The omega subunit of DNA-directed RNA polymerase from Candidatus Scalindua sp. poses a mixed chemical problem. The site considered here is mostly loop, with greasy side chains scattered among charges and exposed backbone, so a binder has to cover hydrophobic surface without leaving polar groups unpaired.

Target sequence: MPYNMEELAKKAGGTFRFTTLLIRRARELANNAPILVDSDSNDPIEIALEEFASGKISLVDDEPKKIE

Starting antibody Fv: VH: QVHLEESGGGLVKPGGSLRLSCVASGFTFSSYFMSWIRQAPGKGLEWLSYINGDGSSTSNADSMKGRFTISRDNARSSLYLQVHSLRVEDTAVYYCARVGPGRFIADSPFEHWGQGTLVTVSS VL: QSALTQPPSASGTPGQRVTISCSGSSSNKRGSYVHWYQQLPGTAPKLLIYSNNNRPSGVPDRFSGSRSGTSASLAISGLRSEDEADYYCAAYHVRLDETVFGTGTKVTVL

Predicted starting complex, target first:
């Protein structure tokens, strides 16, 4: 599935921010976090891209570390 | 402190329409996914819809598609639910909720809830 | 509408431990996080437990959550009269693209 990487990066506020968010999510998935899309991939980076592209994860601001 | 206040409920006849509103304060409204949930009298909770921070992505429960439209006005820190073609079974308290924490909307909890607004559909 | 299965009621005397199950089928490869909400009579729901076993600030540690396989559980230890409420689990269903609530459990303190 081709993704418009430039468009996703723009929505995230730049390539560096998008790459940081992507790597962070891929690490969570590699640590057995629930998968938010119906994917046949085993690659955490590909799964994370599918999640971002389908709108299952926000492309805006970082999350709070704990619910207050 | 986070505060959510719903309004716009009331008595309406079957086939009618309402626009429910939720005014948010105490947080950066545009940073959060928001959701609507309802509860019929004496019944359980039913998820209706969500909207992402900038309003570009929405989802509605299949049973509500075509009748309910979620939207937001970030300049006014306000969330809306337009409900059409109301039926007696749509009688419920309608809650708005902030989805949190952070970037994960699909499996994130409803972190803060409003007090709800009652919609009564009666012929 | 889909729903996660909960017992309709649970009860105990003050000081006892009460558990509430939450179960449902999912095609998700790894399952989903389960969240729990408390609804005191006449009030809006309140987040009680998130992501299986985490407590928000202000929730007493006598409330705990766990997950095993396709089932989740909420435990209330040291039951108090103010715990008399309705309790709902919730989880995201990937294939439906929806959050699904449990059927709800009314906890009664005897």
């Amino acid at each position: 599935m081709p993704y418009n990487m430039e468009e996703l990066a723009k929505k995230a506020g730049g390539t560096f921010r998008f790459t940081t968010l992507l790597i962070r999510r891929a690490r969570e998935l590699a640590n057995n976090a629930p998968i938010l899309v119906d994917s046949d991939s085993n690659d955490p980076i590909e799964i994370a891209l599918e999640e971002f592209a389908s709108g299952k994860i926000s492309l805006v601001d970082d999350e709070p570390k704990k619910i207050e | 402190q986070v505060h959510l206040e719903e309004s716009g409920g009331g008595l309406v006849k079957p086939g009618g329409s309402l626009r429910l509103s939720c005014v948010a304060s105490g947080f950066t409204f545009s940073s959060y996914f928001m959701s609507w949930i309802r509860q019929a009298p004496g019944k359980g909770l039913e998820w209706l819809s969500y909207i992402n921070g900038d309003g570009s992505s929405t989802s509605n429960a299949d049973s509500m598609k075509g009748r309910f439209t979620i939207s937001r006005d970030n300049a006014r820190s306000s969330l809306y639910l337009q409900v059409h073609s109301l039926r007696v079974e749509d009688t419920a308290v309608y809650y708005c909720a902030r989805v949190g924490p952070g970037r994960f909307i699909a499996d994130s909890p409803f972190e803060h809830w409003g007090q709800g607004t009652l919609v009564t559909v009666s012929s | 509408q889909s729903a996660l299965t909960q017992p309709p009621s649970a009860s105990g005397t003050p000081g006892q431990r009460v558990t509430i199950s939450c179960s449902g089928s999912s095609s998700n490869k790894r399952g989903s996080y389960v969240h729990w909400y408390q609804q005191l009579p006449g009030t809006a729901p309140k987040l009680l437990i998130y992501s299986n076993n985490n407590r928000p600030s202000g929730v007493p540690d006598r409330f705990s959550g766990s997950r095993s396989g396709t089932s989740a559980s909420l435990a209330i230890s040291g039951l108090r009269s103010e715990d008399e409420a309705d309790y709902y689990c919730a989880a995201y269903h990937v294939r439906l693209d929806e959050t699904v609530f449990g059927t709800g459990t009314k906890v009664t303190v005897l």

Every complex described here is modelled, and every binding outcome is a prediction rather than a measurement. Binder residues carry HC (heavy chain) or LC (light chain), and residues without a prefix are the target's. Numbering runs sequentially along each chain, not by an antibody scheme. Each candidate is built on the template, meaning the best design so far.

## Candidate 1: HC CDR3

The predicted grip of the HC P101→Y + HC R103→H + HC F104→I variant on the target neither tightens nor loosens. HC Y101 loses the proline's contacts with P64 and I67, and HC I104 only grazes the target. HC H103 trades a backbone hydrogen bond with S58 for hydrogen bonds to R24 and E28. These and new contacts at V60 and D62 may offset the losses. The starting design remains the template.

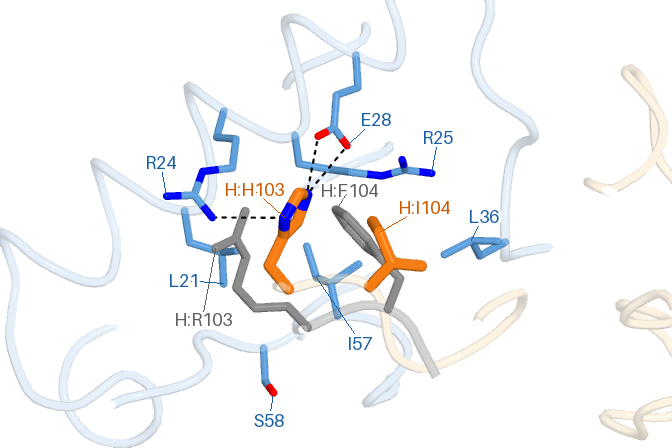
HC R103→H + HC F104→I near R24, E28 and S58, with old side chains gray, new ones orange and target residues blue. Dashes in these pictures mark polar contacts in a single prediction; the text counts only contacts that most of the models share.

## Candidate 2: LC CDR2

Predicted affinity for the LC S57→N variant stays the same. The serine rests against E68, whereas the asparagine finds no lasting partner, which suggests that this contact alone is worth little. The swap is not kept.

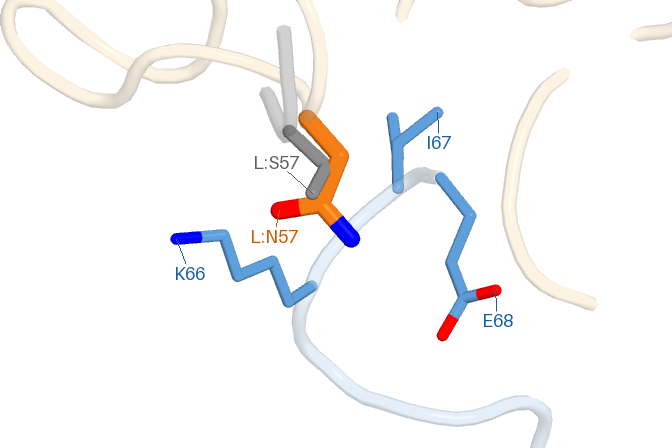
LC S57→N beside K66, I67 and E68.

## Candidate 3: HC CDR1

In this model, HC Y32→M + HC F33→L appears to leave the binder no better or worse at binding the target. HC position 32 has no stable contact before or after. HC L33 loses the ring's contact with S58, but HC I105 now lies against that residue and may compensate. The template stands.

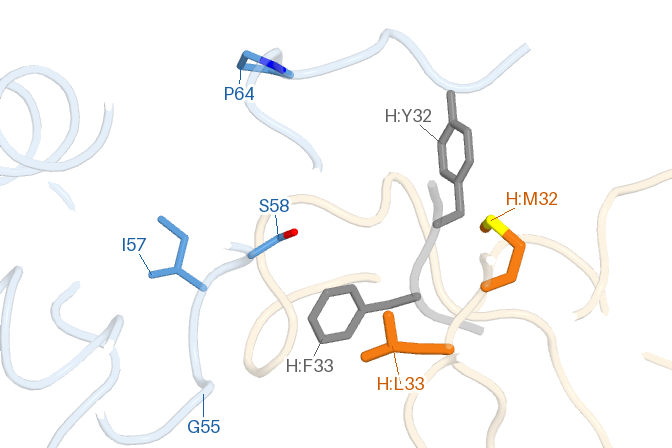
HC Y32→M + HC F33→L with G55, I57, S58 and P64.

## Candidate 4: HC CDR3, LC CDR2 and LC CDR3

After HC E111→W + LC R55→Y + LC Y92→I, the binder is expected to bind more loosely. The tryptophan keeps the glutamate's contact with I67, LC Y55 finds no partner, and LC I92 loses the tyrosine's contact with L36. The pose also shifts, and the backbone bond between HC R103 and S58 disappears. No single swap can be blamed, and none is kept.

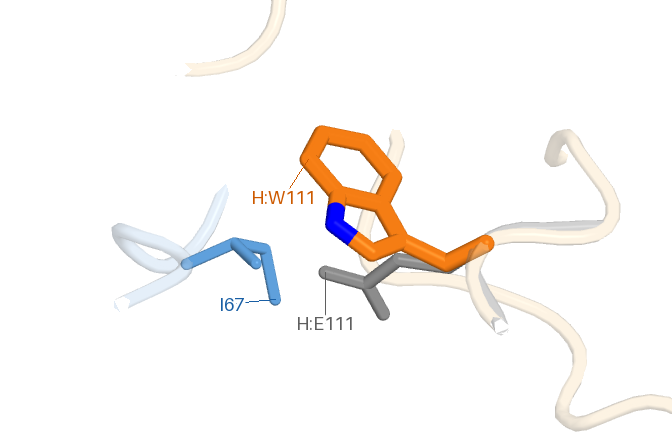
HC E111→W beside I67, with the old binder laid onto the new pose.

## Candidate 5: HC CDR1, HC CDR3 and LC CDR3

Consider HC S31→E + HC F104→I + LC H93→D. Relative to the template, predicted affinity is neither raised nor lowered. Neither new carboxylate engages the target. HC I104 settles against L36, where the phenylalanine touches R25, E28 and I57, so one packing arrangement seems to substitute for another. The template is unchanged.

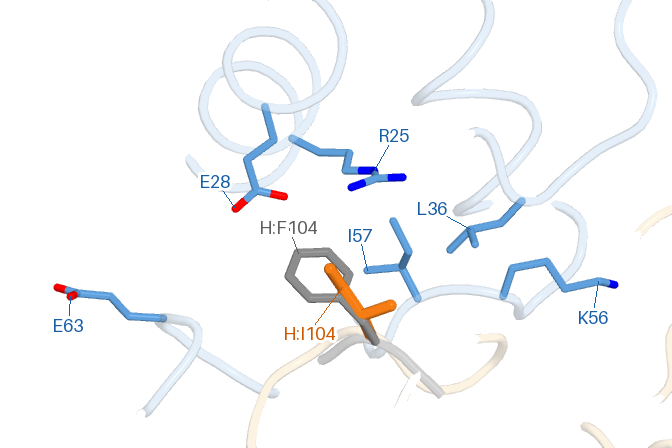
HC F104→I among R25, E28, L36 and I57.

## Candidate 6: HC CDR1 and LC CDR2

The modelled grip of the HC Y32→H + HC F33→M + LC S57→D variant neither tightens nor loosens. LC D57 stays against E68 and adds a salt bridge with K66 and a backbone hydrogen bond with I67. Meanwhile HC M33 loses the contact with S58, and some packing at I35 and L36 lapses. Gains and losses may cancel, and the template stays.

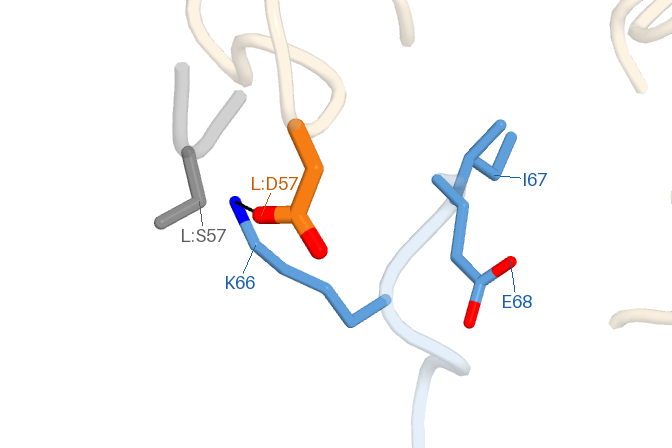
LC S57→D alongside K66, I67 and E68.

## Candidate 7: HC CDR3

Predicted affinity for the HC E111→N variant stays the same. Both side chains lie against I67, so the charge seems dispensable. The backbone bond with S58 passes from HC R103 to HC F104 without evident benefit. The swap is not carried forward.

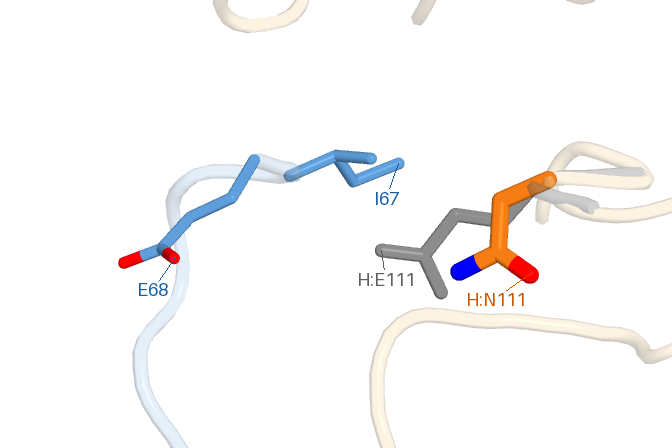
HC E111→N near I67 and E68.

## Candidate 8: HC CDR3 and LC CDR1

In this model, HC A106→L + LC R30→L appears to leave the binder far worse at binding the target. No reliable pose emerges, so only the old contacts offer clues. LC R30 hydrogen-bonds to N32 and to the backbone of L29 and A33, which a leucine side chain cannot do. Leucine at HC position 106 might also crowd L36 and K56. Both swaps are dropped.

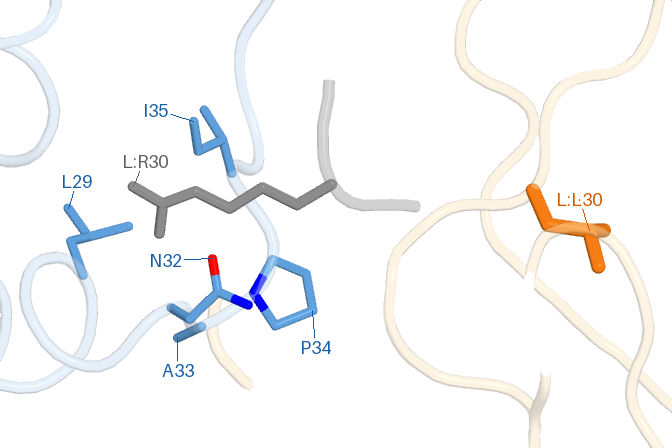
LC R30→L near L29, N32 and A33, with the variant laid onto the template's pose.

## Candidate 9: HC CDR3 and LC CDR1

After HC G100→D + LC K29→V, the binder is predicted to bind far more loosely. Its placement on the target is again uncertain. In the template, LC K29 leans on I35 and HC G100 has no regular contact. Replacing the glycine could distort its loop, but the contacts do not settle the cause. Neither swap is kept.

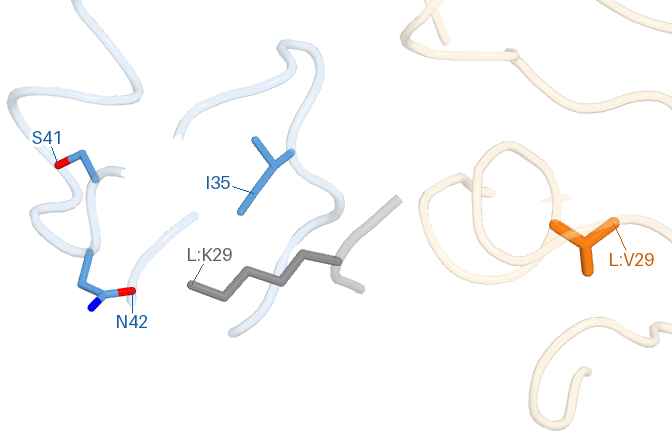
LC K29→V near I35, S41 and N42, with the variant superposed on the template's pose.

## Candidate 10: LC CDR2

Consider LC S57→H. Relative to the template, predicted affinity is raised. The histidine keeps the E68 contact and gains a backbone hydrogen bond with I67, while the S58 bond moves from HC R103 to HC F104. These features appear without a gain in candidates 6 and 7 respectively, so the contacts explain the result only in part. This design becomes the template.

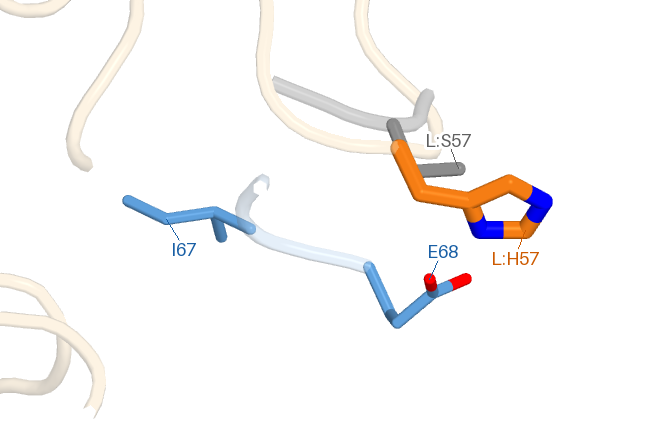
LC S57→H next to I67 and E68.

## Candidate 11: HC CDR2 and LC CDR3

The predicted grip of the HC S56→K + LC D97→P variant loosens. In the current template, HC S56 only brushes K11 and LC D97 only brushes K56, and neither replacement holds a contact. Such faint contacts explain little, although adding positive charge and removing negative charge near target lysines is plausibly unfavorable. The template is retained.

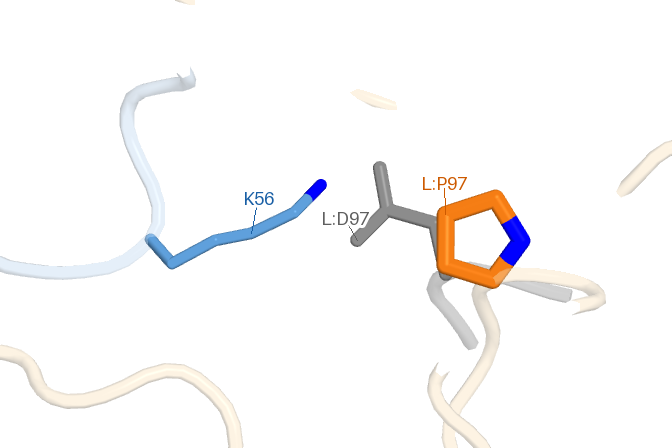
LC D97→P near the target's K56.

## Candidate 12: HC CDR3

Predicted affinity for the HC F104→G variant goes down. The backbone bond with S58 slips back to HC R103, HC A106 loses its backbone bond with K56, and HC I105 leaves I57. Glycine is very flexible, and with these neighbors it may let the loop drift out of alignment with the target backbone. The swap is not adopted here.

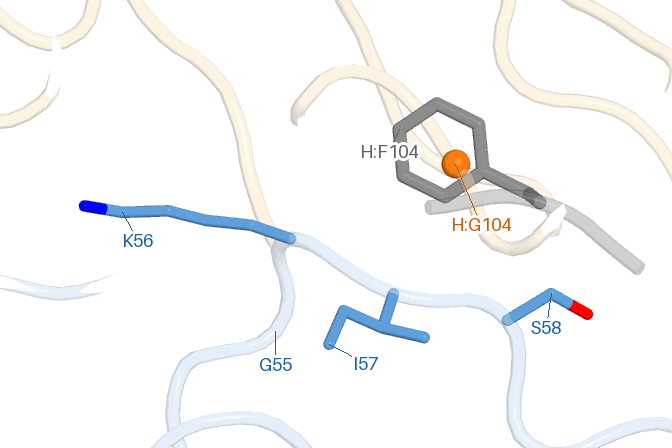
HC F104→G beside G55, K56, I57 and S58.

## Candidate 13: HC CDR3 and LC CDR1

In this model, HC A106→G + LC S32→H appears to leave the binder much worse at binding. LC H32 gains packing against P34 and L36 and a hydrogen bond to the I35 backbone. However, HC G106 loses both the packing and the backbone bond with K56, and the S58 bond reverts to HC R103. Disturbed backbone pairing probably outweighs the new contacts. Both swaps are discarded.

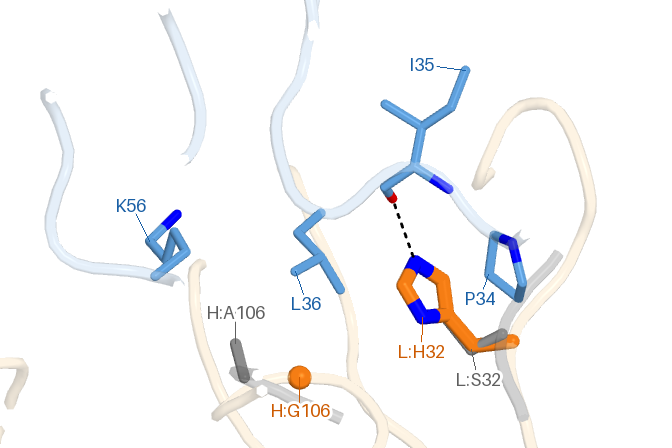
HC A106→G + LC S32→H with P34, I35, L36 and K56.

## Candidate 14: HC CDR3 and LC CDR2

After HC R103→S + HC I105→T + LC H57→S, the binder is predicted to bind tighter. HC R103 forms a salt bridge with E28 but also sits close to the positive R24. The small, neutral serine only skims this surface, which may relieve repulsion. HC T105 preserves the packing against L36 and I57, while the restored LC S57 loses the histidine's contacts. No swap can be credited alone, and all pass into the new template.

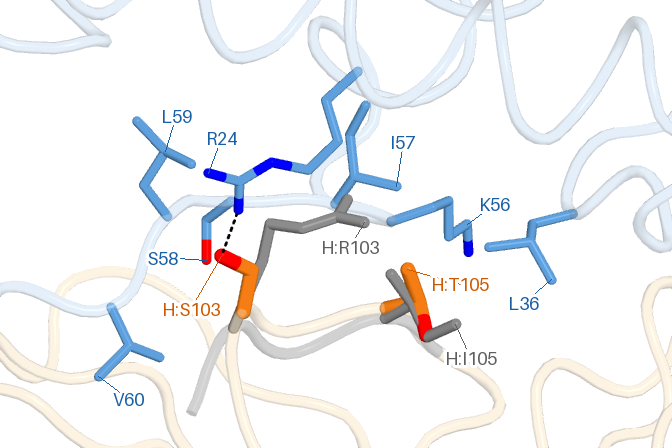
HC R103→S + HC I105→T near R24, L36, I57 and S58.

## Candidate 15: HC CDR3 and LC CDR3

Consider HC G102→F + HC F104→N + LC Y92→E. Relative to the template, predicted affinity is sharply lowered. HC F102 scarcely reaches P64. HC N104 keeps the backbone bond with S58 and adds another hydrogen bond there, but gives up packing against K56 and I57. LC E92 loses the tyrosine's contact with L36 and its hydrogen bond to K56. Lost hydrophobic cover is a plausible cause, and the template stands.

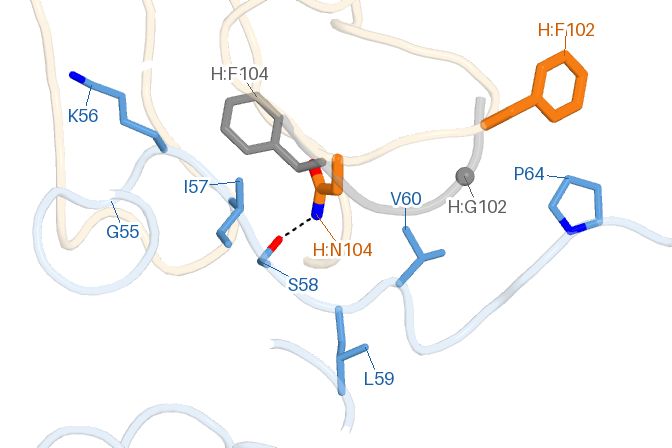
HC G102→F + HC F104→N along K56, I57, S58, V60 and P64.

## Candidate 16: HC CDR3 and LC CDR3

The computed grip of the HC T105→V + LC R95→S variant loosens. Valine resembles threonine in shape, yet it keeps only the I57 contact and loses L36. LC S95 reduces a salt bridge with D38 to a hydrogen bond. Either change could account for the decline, and neither is kept.

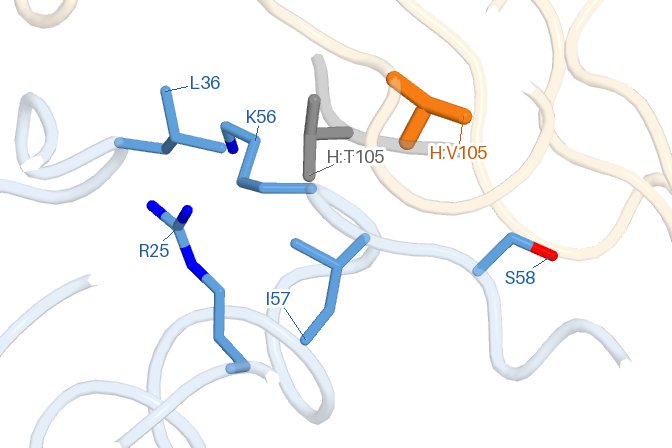
HC T105→V near L36, K56 and I57.

## Candidate 17: HC CDR3

Predicted affinity for the HC F104→G + HC A106→V variant goes up. HC G104 retains the backbone bond with S58, and HC V106 keeps its hold on K56 while adding contact with L36. HC F33 now lies against K56 and I57, which the removed ring covers in the template. HC S56 gains a hydrogen bond to K11, and LC R30 loses one to N32.

The same glycine is unfavorable in candidate 12, so context matters: the branched valine, or the swaps inherited from candidate 14, may hold the loop in alignment. This design becomes the template.

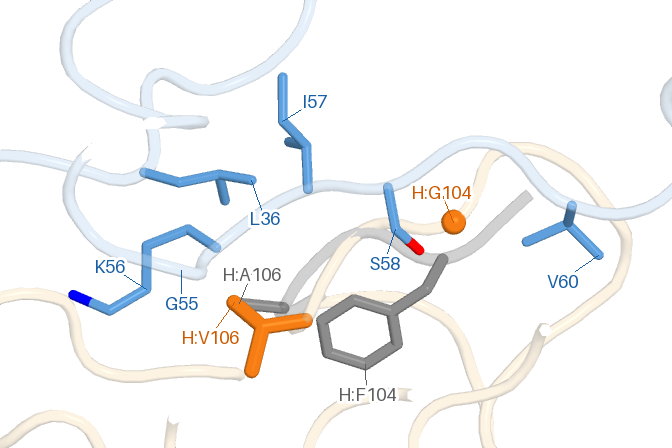
HC F104→G + HC A106→V with L36, K56, I57 and S58.

## The resulting design

Candidate 17 is the best overall and is predicted to bind far better than the starting design. It carries HC R103→S + HC F104→G + HC I105→T + HC A106→V, with the LC back at its original sequence.

Final sequence: VH: QVHLEESGGGLVKPGGSLRLSCVASGFTFSSYFMSWIRQAPGKGLEWLSYINGDGSSTSNADSMKGRFTISRDNARSSLYLQVHSLRVEDTAVYYCARVGPGSGTVDSPFEHWGQGTLVTVSS VL: QSALTQPPSASGTPGQRVTISCSGSSSNKRGSYVHWYQQLPGTAPKLLIYSNNNRPSGVPDRFSGSRSGTSASLAISGLRSEDEADYYCAAYHVRLDETVFGTGTKVTVL

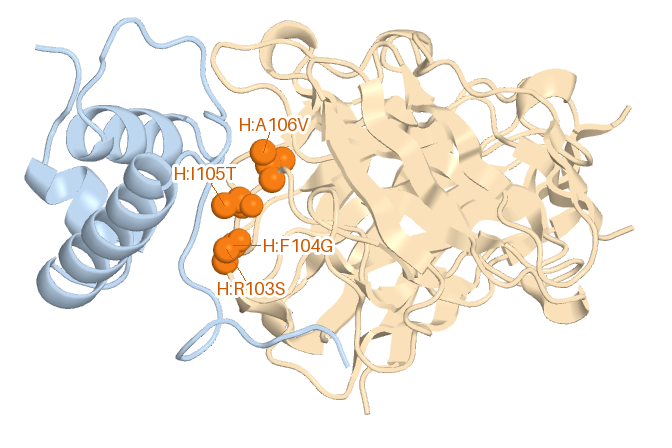
The whole final complex, with the target pale blue, the binder pale orange and side chains that differ from the start as orange spheres.

## What the target wants

The predictions favor an HC CDR3 that pairs with the target's backbone, HC position 104 with S58 and HC position 106 with K56. The best combination has a small neutral residue at HC 103, near R24, and compact branched side chains, HC T105 and HC V106, against L36. Glycine at HC 104 is favored only in that company.

Around this core, LC R30 supplies hydrogen bond donors to the backbone of L29 and A33, the aromatic LC Y92 covers L36, and the acidic LC D97 pairs with K56. I67 rests in a largely hydrophobic cradle that includes HC P101, LC L47, LC Y50 and LC P56. LC position 57 tolerates several polar side chains.

The predictions argue against glycine or leucine at HC 106, added positive charge near the target's lysines, and replacing LC R30, LC Y92, LC R95, HC G100 or HC G102. These warnings come from combined swaps, so each is provisional. Overall, the models favor keeping the backbone pairing and the cover over L36 above adding contacts at the rim.